An arginine on a loop of the target stood out at this site, its long, positively charged side chain lying beside a patch of leucines and phenylalanine. The target was the Na+-translocating membrane potential-generating system MpsC domain-containing protein, possibly a single domain of it, and the design was a 92-residue helical minibinder. Nothing here was measured: every structure and every effect is a prediction.

Target sequence: MAEPQADAQLVSVTSVIANLVVRVTRDATGRGPTQARAYLNGDLVTVVMQDTLTKGEHTLVDFDRKELVLGTRRAFQEAMGPALIAGVEEATGRTVVAFLSSNSVDPDYSVESFILAPQKAALLV

Starting binder: SEKEQEKRDPLILLQSYGEDIVEAKVKDEARAGEARARLSALIREMLQSDDPGRDLAVLERFREVLLAAVGEDGEKSFQIHAQPLRDWAASQ

Here is the predicted structure of the unmutated complex.
């Protein structure tokens, strides 16, 4: 059953979240992904980003140093976690109880996942 | 050599970050070019050095030049991108 507020919104919550994650990434590294899509299904928010590697990171992958690239990406995601969590909480009006990050360098994908606290809405029987 | 790659690769990461963040944050083209040139010179100084302690001092100068150009908000991101070089220096 659709929520009335979701039907009336001028800008979708998922678009807000995708833009937030791109903005935070770009502000921190100087480069954002070329594509980002956010999904909200029940208690799970996922943001899938493509083409996230910088020129230097591409060079390092070509030098067979992908573990160095992945390590730096994980450190970045951990450091930016609080800002991303706060933004997702603001956009959804819900509490984030867990933040998970995953990265691939070939193909070049990054995924940020947020577990939301269950809503107290009526359950269907 | 493998030992040279251990220092070179952290420097590639740091240099790439410096170039990207200056381009994104510094609107005046002349100021951006000057900042990139200064940062590049510091990268070359570290690449040509064989003294990890001196390299960490040069890294501090890199931090100062970078943050003067892009703002203090760049501190956390700088530390993340500099950490591989610090780890390398600590292993020497």
């Amino acid at each position: 059953m659709a929520e009335p507020q979701a039907d009336a919104q001028l800008v979708s919550v998922t678009s807000v979240i995708a833009n937030l994650v791109v903005r935070v990434t770009r502000d921190a590294t100087g480069r954002g992904p070329t594509q980002a899509r956010a999904y909200l299904n029940g208690d799970l928010v996922t943001v899938v980003m493509q083409d996230t590697l910088t020129k230097g990171e591409h060079t390092l992958v070509d030098f067979d140093r992908k573990e160095l690239v992945l390590g730096t990406r994980r450190a970045f995601q951990e450091a930016m976690g609080p800002a991303l969590i706060a933004g997702v909480e603001e956009a959804t009006g819900r509490t984030v109880v867990a933040f998970l990050s995953s990265n691939s360098v070939d193909p070049d994908y990054s995924v940020e996942s947020f577990i939301l606290a269950p809503q107290k809405a009526a359950l269907l029987v | 050599s493998e030992k040279e790659q251990e220092k070179r690769d952290p420097l590639i990461l740091l240099q790439s970050y410096g170039e990207d963040i200056v381009e994104a944050k510094v609107k005046d083209e002349a100021r951006a070019g000057e900042a990139r040139a200064r940062l590049s010179a510091l990268i070359r100084e570290m690449l040509q050095s064989d003294d990890p302690g001196r390299d960490l001092a040069v890294l501090e100068r890199f931090r100062e030049v970078l943050l003067a150009a892009v703002g203090e908000d760049g501190e956390k991101s700088f530390q993340i991108h500099a950490q591989p070089l610090r780890d390398w220096a600590a292993s020497q």

The binder met the target through its first and fourth helices. Helix 1 ran from that arginine, target Arg65, past target Leu60 and Phe63 to the loop residues Thr54 and Gly30. Helix 4 lay against target Ala28, Leu68, Ala75, Phe76 and Ala79. A script chose the mutations, all in the binder, and each variant was compared with its parent, the best design up to that point.

The first variant changed aspartate 20 to tyrosine, isoleucine 21 to threonine, lysine 76 to arginine and isoleucine 80 to glutamine. Asp20 had rested on target Gly30, Ile21 had grazed the stretch from Arg26 to Gly30, Lys76 had touched Ala79, and Ile80 had lain against Ala75 and Phe76. Predicted affinity decreased sharply, and the model could not place the binder reliably. Making both isoleucines polar may have cost hydrophobic contact, but no mutation could be singled out.

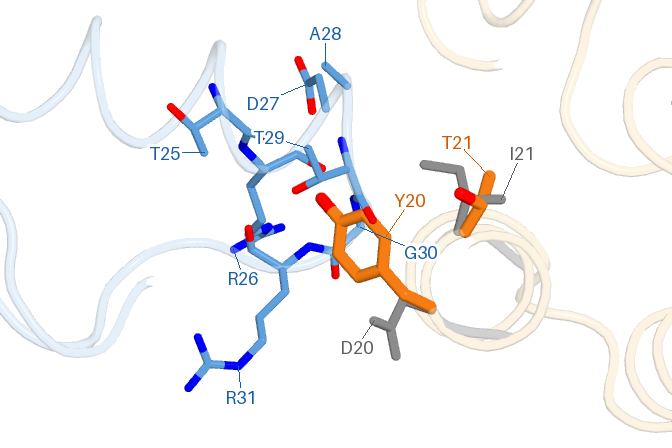
Aspartate 20 to tyrosine and isoleucine 21 to threonine, overlaid on the parent's pose near target Thr25 to Arg31, with old side chains gray, new ones orange and target residues blue. In every panel, a dashed line is a polar contact in that particular model; only those that persist from model to model count as bonds in the text.

Next came leucine 13 to phenylalanine, serine 16 to glycine, arginine 44 to glutamate and histidine 81 to methionine. Leu13 had sat against target Leu60 and Thr72, and Ser16 had hydrogen-bonded to Thr54 and the Gly56 backbone. His81 had brushed Thr29 and Thr72, while Arg44, in helix 2, had no lasting contact. This variant was a poorer predicted binder. Phe13 additionally reached target Glu57 and Leu68, Met81 met Phe76, and binder Asp20 gained a salt bridge and a backbone hydrogen bond with target Lys55. Gly16, however, lost the serine's hydrogen bonds, which may have outweighed those gains.

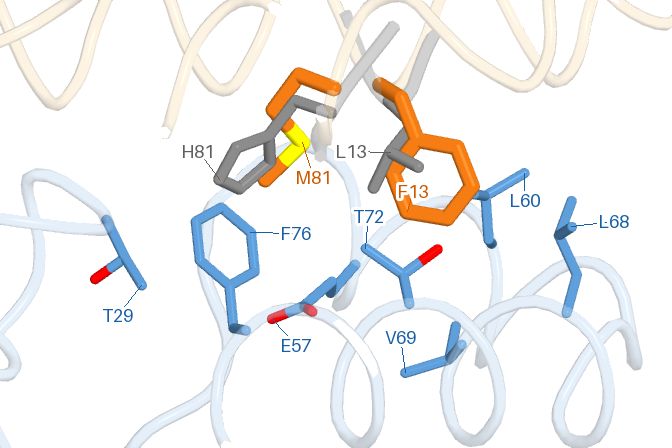
Leucine 13 to phenylalanine and histidine 81 to methionine, among target Thr29, Glu57, Leu60, Leu68, Thr72 and Phe76.

Another variant combined leucine 13 to aspartate, serine 16 to leucine, isoleucine 80 to valine and proline 84 to phenylalanine. Leu13 had covered target Leu60 and Thr72, Ser16 had bonded to Thr54 and Gly56, Ile80 had contacted Ala75 and Phe76, and Pro84 had leaned on Leu68. By the model, it was much less likely to bind, and no dependable complex emerged. A charge against a leucine and the removal of a bonding hydroxyl were both plausible causes.

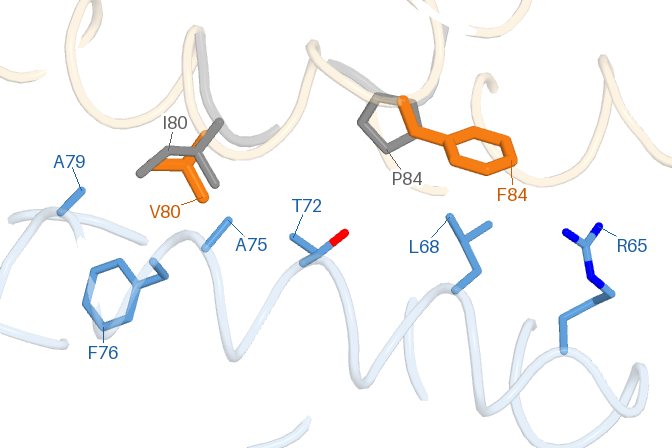
Isoleucine 80 to valine and proline 84 to phenylalanine, overlaid on the parent's pose beside target Leu68, Thr72, Ala75 and Phe76.

Helix 1 then received arginine 8 to phenylalanine, aspartate 9 to serine, proline 10 to alanine and serine 16 to proline. Arg8 had lain on target Phe63, Asp9 had touched Leu60 and formed a salt bridge with Arg65, Pro10 had skimmed Leu68, and Ser16 had bonded to Thr54 and Gly56. The set was predicted to be very harmful, leaving the binding mode uncertain. Serine could not replace the aspartate's charge, and proline tends to disrupt the middle of a helix, so either may have contributed.

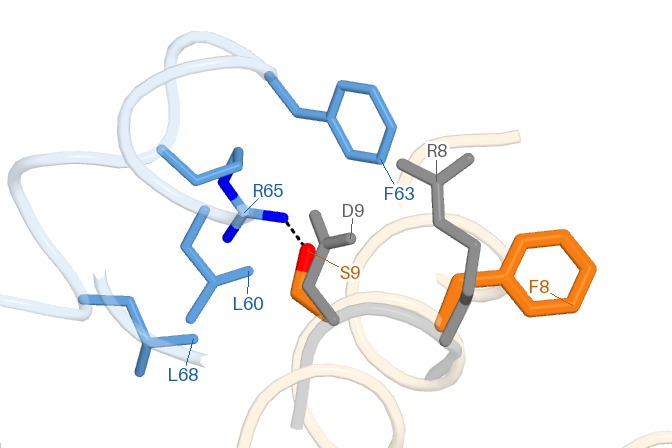
Aspartate 9 to serine and arginine 8 to phenylalanine, with target Leu60, Phe63, Arg65 and Leu68.

Aspartate 20 to histidine was tried alone, at a position that had contacted only target Gly30. Predicted affinity increased, and this variant became the parent. His20 kept Gly30 and extended to target Arg31, Thr54 and Lys55, suggesting that the ring helped by spanning two loops. Elsewhere, binder Ile21 picked up target Asp27, binder Lys76 reached target Met80, and binder His81 settled against target Thr72.

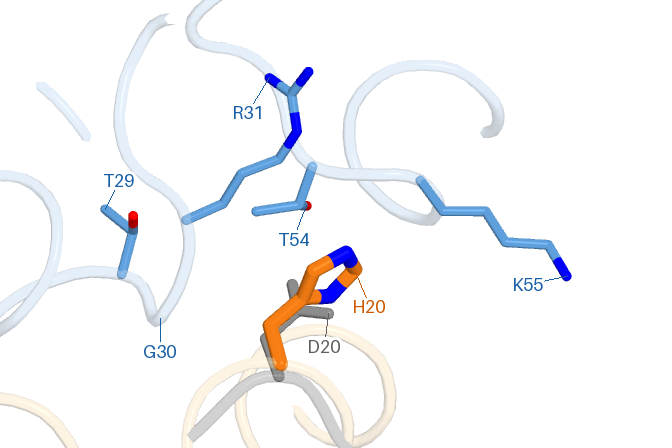
Aspartate 20 to histidine, with target Thr29, Gly30, Arg31, Thr54 and Lys55.

Leucine 13 to isoleucine altered a side chain that now nestled among target Leu60, Leu68 and Thr72. The variant scored far below the parent, with no trustworthy placement. The two residues are equal in size, but isoleucine branches closer to the backbone, so this patch probably depended on shape as well as hydrophobicity.

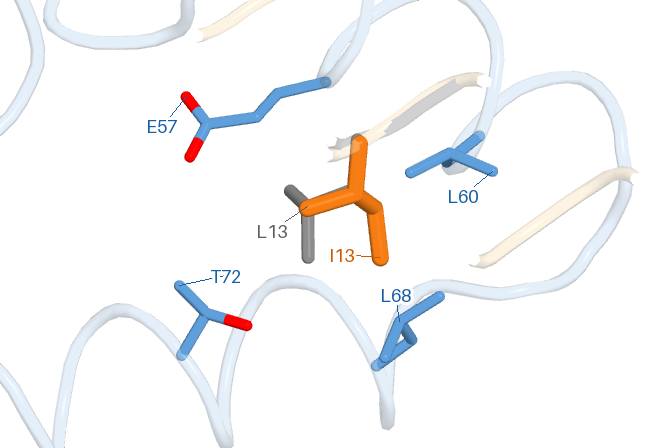
Leucine 13 to isoleucine, overlaid on the parent's pose among target Glu57, Leu60, Leu68 and Thr72.

The opposite exchange, isoleucine 21 to leucine, involved a residue lying against target Asp27 and Gly30. The result was a much poorer predicted binder whose position was unresolved. Leucine may have fitted less well against the target's backbone, although the contacts did not explain so large an effect.

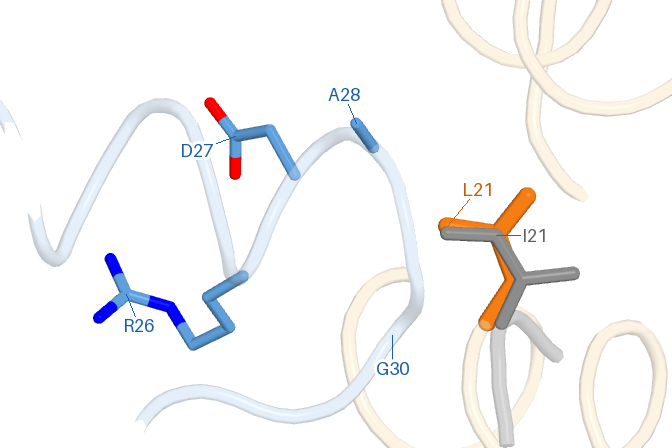
Isoleucine 21 to leucine, beside target Arg26, Asp27, Ala28 and Gly30.

The next variant carried aspartate 9 to asparagine, leucine 13 to tyrosine, serine 77 to threonine and isoleucine 80 to alanine. Asp9 had paired with target Arg65, Leu13 had occupied the Leu60 patch, Ser77 had hydrogen-bonded to the Ala28 backbone, and Ile80 had covered Ala75 and Phe76. Predicted affinity decreased steeply, and the model found no convincing arrangement. Lost charge, added bulk at position 13 and lost bulk at position 80 could each have played a part.

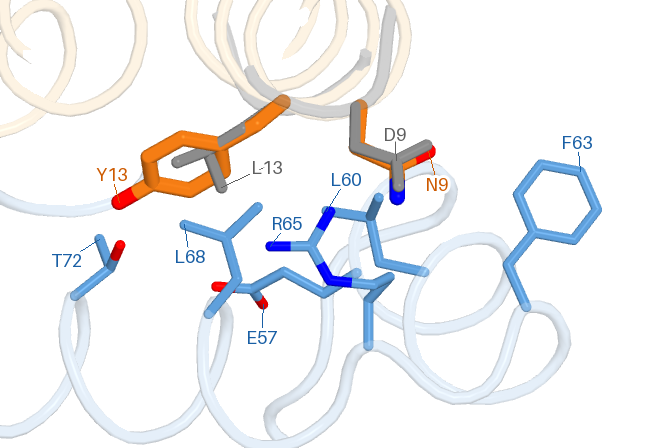
Leucine 13 to tyrosine and aspartate 9 to asparagine, overlaid on the parent's pose near target Leu60, Arg65, Leu68 and Thr72.

Leucine 13 to isoleucine was then combined with histidine 20 to aspartate, lysine 25 to arginine and lysine 76 to isoleucine. Leu13 had touched target Leu60, Leu68 and Thr72, and His20 had spanned the Gly30 and Thr54 loops. Lys25 had formed a salt bridge with target Asp27, and Lys76 had met Ala79 and Met80. The variant scored about level with the parent, which was kept.

The binder had moved, however. Ile13 now lay on target Tyr39, Thr46 and Val48, Asp20 hydrogen-bonded to Tyr109, and Ile76 touched Ser104. Arg25 paired with target Asp106 but sat near the like charge of Lys66. The tie therefore gave no evidence that the original site accepted Ile13.

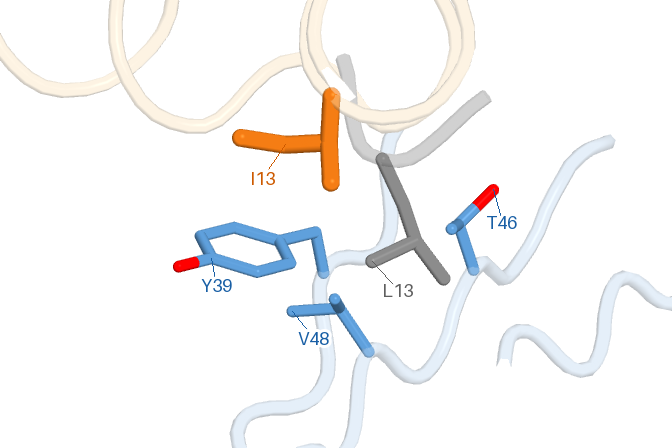
Leucine 13 to isoleucine, with the parent laid onto the variant's pose beside target Tyr39, Thr46 and Val48.

Isoleucine 80 to alanine, on its own, shortened the side chain that had covered target Ala75 and Phe76. It was predicted to be strongly harmful, and the complex became ill-defined. A methyl group was probably too small to bury this nonpolar surface, which fitted the poor showing of the earlier variants containing glutamine, valine or alanine here.

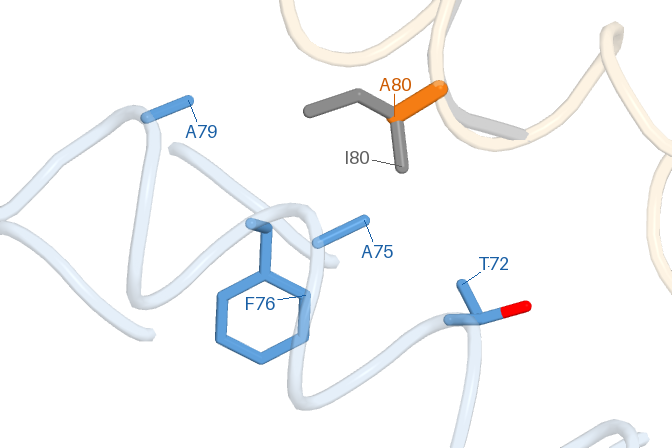
Isoleucine 80 to alanine, overlaid on the parent's pose near target Thr72, Ala75, Phe76 and Ala79.

Aspartate 9 to leucine replaced the residue that touched target Leu60 and formed the salt bridge with Arg65. The model judged this variant far less likely to bind and gave it no firm position. Despite the hydrophobic neighbors, the negative charge seemed to be what mattered, as the variants containing serine or asparagine here had also suggested.

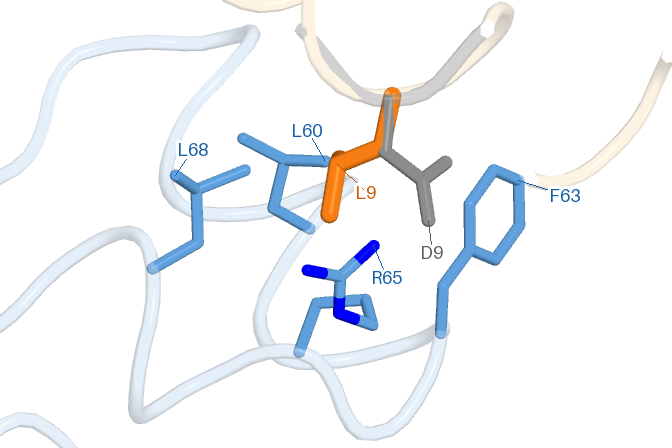
Aspartate 9 to leucine, overlaid on the parent's pose with target Leu60, Phe63, Arg65 and Leu68.

Histidine 81 to methionine was also tested alone, changing a residue that rested on target Thr72. The variant was a better predicted binder and became the parent. Met81 itself only grazed target Phe76, but binder Tyr17 gained contact with target Thr54 and a hydrogen bond to Glu57. Meanwhile, binder His20 let go of target Lys55, and binder Ile21 and Lys25 lost interactions with target Asp27. The benefit may have been indirect, with the flexible methionine allowing Tyr17 to settle. Its earlier appearance in a poorer variant showed how a group can mask a useful mutation.

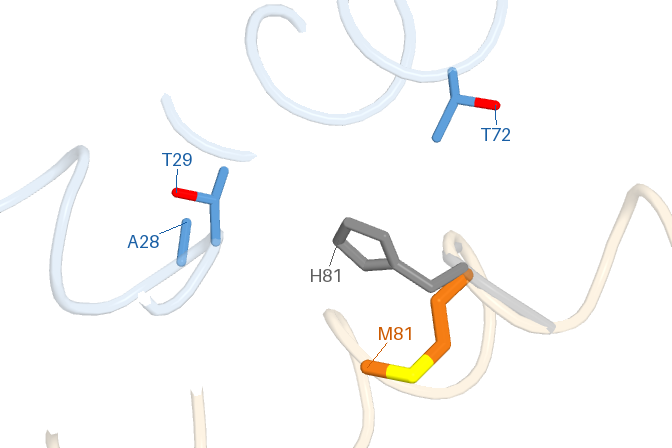
Histidine 81 to methionine, with target Ala28, Thr29 and Thr72.

Leucine 13 to lysine changed the residue now held between target Leu60 and Leu68. Predicted affinity decreased greatly, and no credible complex remained. Burying a charge against leucines, close to target Arg65, was probably costly.

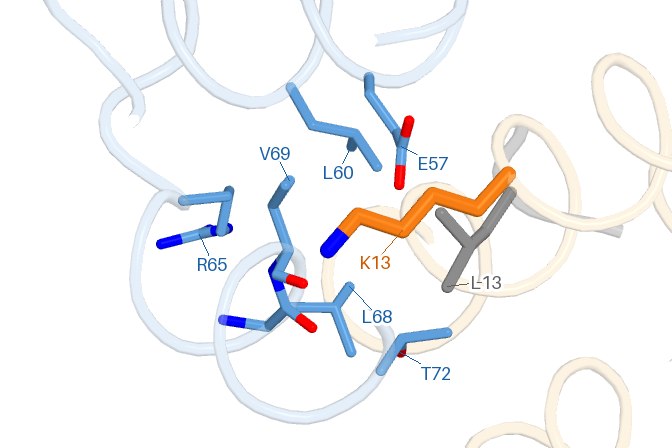
Leucine 13 to lysine, overlaid on the parent's pose among target Glu57, Leu60, Arg65, Leu68 and Thr72.

A further variant joined histidine 20 to aspartate, alanine 24 to asparagine, lysine 25 to phenylalanine and leucine 66 to phenylalanine. His20 had touched target Gly30 and Thr54, Ala24 had met Arg26 and Gly30, and Lys25 had lain against Asp27. Leu66, in helix 3, had no persistent target contact. The variant scored above the parent, and all four mutations were carried forward.

Asp20 retained only target Gly30, Asn24 touched Arg26 and hydrogen-bonded to Asp27, and Phe25 lay against Asp27. Phe66 stayed clear of the target. The new hydrogen bond may have helped, but no mutation was isolated. Histidine at position 20, helpful earlier, was evidently dispensable in this combination.

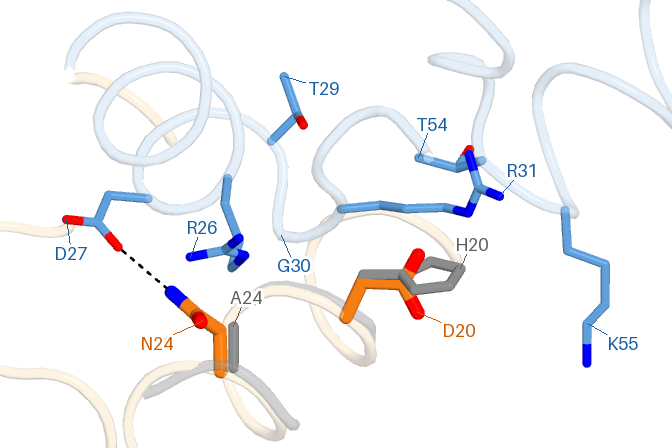
Histidine 20 to aspartate and alanine 24 to asparagine, near target Arg26, Asp27, Gly30, Thr54 and Lys55.

Arginine 8 to leucine affected a residue that by now only brushed target Phe63. It was predicted to be harmless but brought no clear gain, so the parent stayed. Leu8 made no lasting contact, suggesting that this position contributed little.

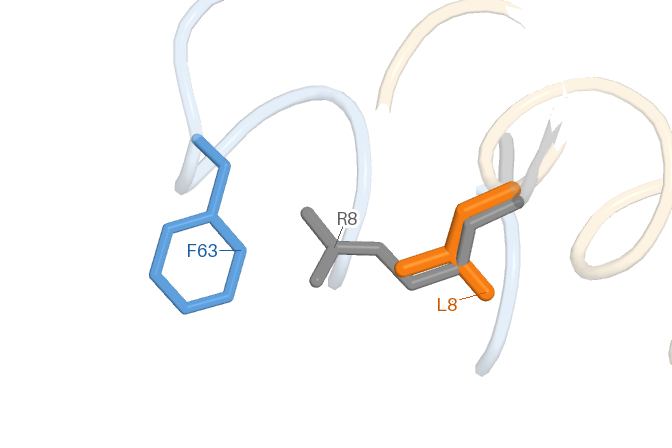
Arginine 8 to leucine, beside target Phe63.

Lysine 76 to proline replaced a side chain in faint contact with target Ala79. Predicted affinity was essentially unchanged, and the parent was again retained. Pro76 did not engage the target, and there had probably been little contact to lose.

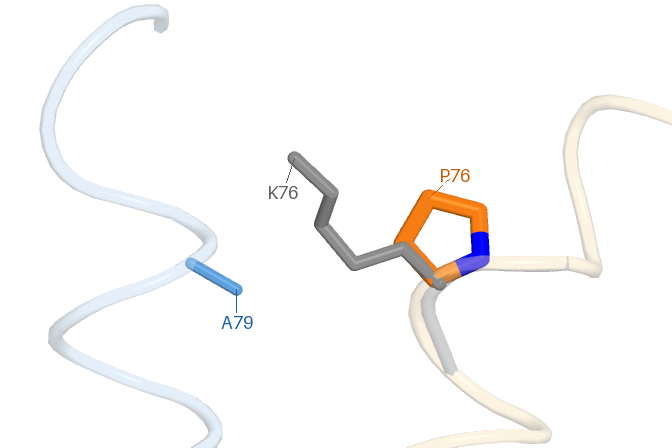
Lysine 76 to proline, beside target Ala79.

The best design overall differed from the start by alanine 24 to asparagine, lysine 25 to phenylalanine, leucine 66 to phenylalanine and histidine 81 to methionine, with position 20 back at aspartate. It was a far better predicted binder than the starting design, and its interface was modelled with confidence.

Final binder: SEKEQEKRDPLILLQSYGEDIVENFVKDEARAGEARARLSALIREMLQSDDPGRDLAVLERFREVFLAAVGEDGEKSFQIMAQPLRDWAASQ

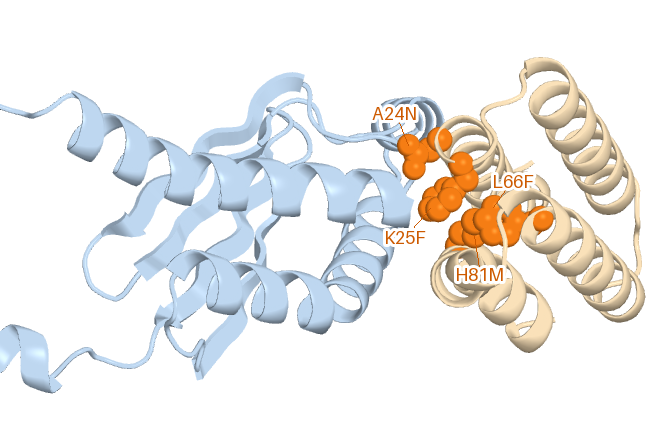
The whole final complex, with the target pale blue, the binder pale orange and the side chains that differ from the start as orange spheres.

Against this target, the predictions favored a negative charge at binder position 9 facing target Arg65, leucine at 13 against Leu60 and Leu68, isoleucine at 21 against Thr29 and Gly30, and a substantial hydrophobic side chain at 80 over Ala75 and Phe76. Single mutations at each of these positions were predicted to be very harmful. Binder Ile12 and Pro84 added nonpolar contact around the target's leucines. Binder Ser16 bonded to target Thr54 and Gly56, Tyr17 to Glu57, Asn24 to Asp27 and Ser77 to the Ala28 backbone, although none of these was tested alone.

The predictions also favored methionine over histidine at binder position 81, accommodated aspartate or histidine at 20 depending on context, and left some freedom at 8 and 76. They argued against removing the charge at 9, placing a charge at 13, shrinking 80 to alanine, or treating leucine and isoleucine as interchangeable at 13 and 21.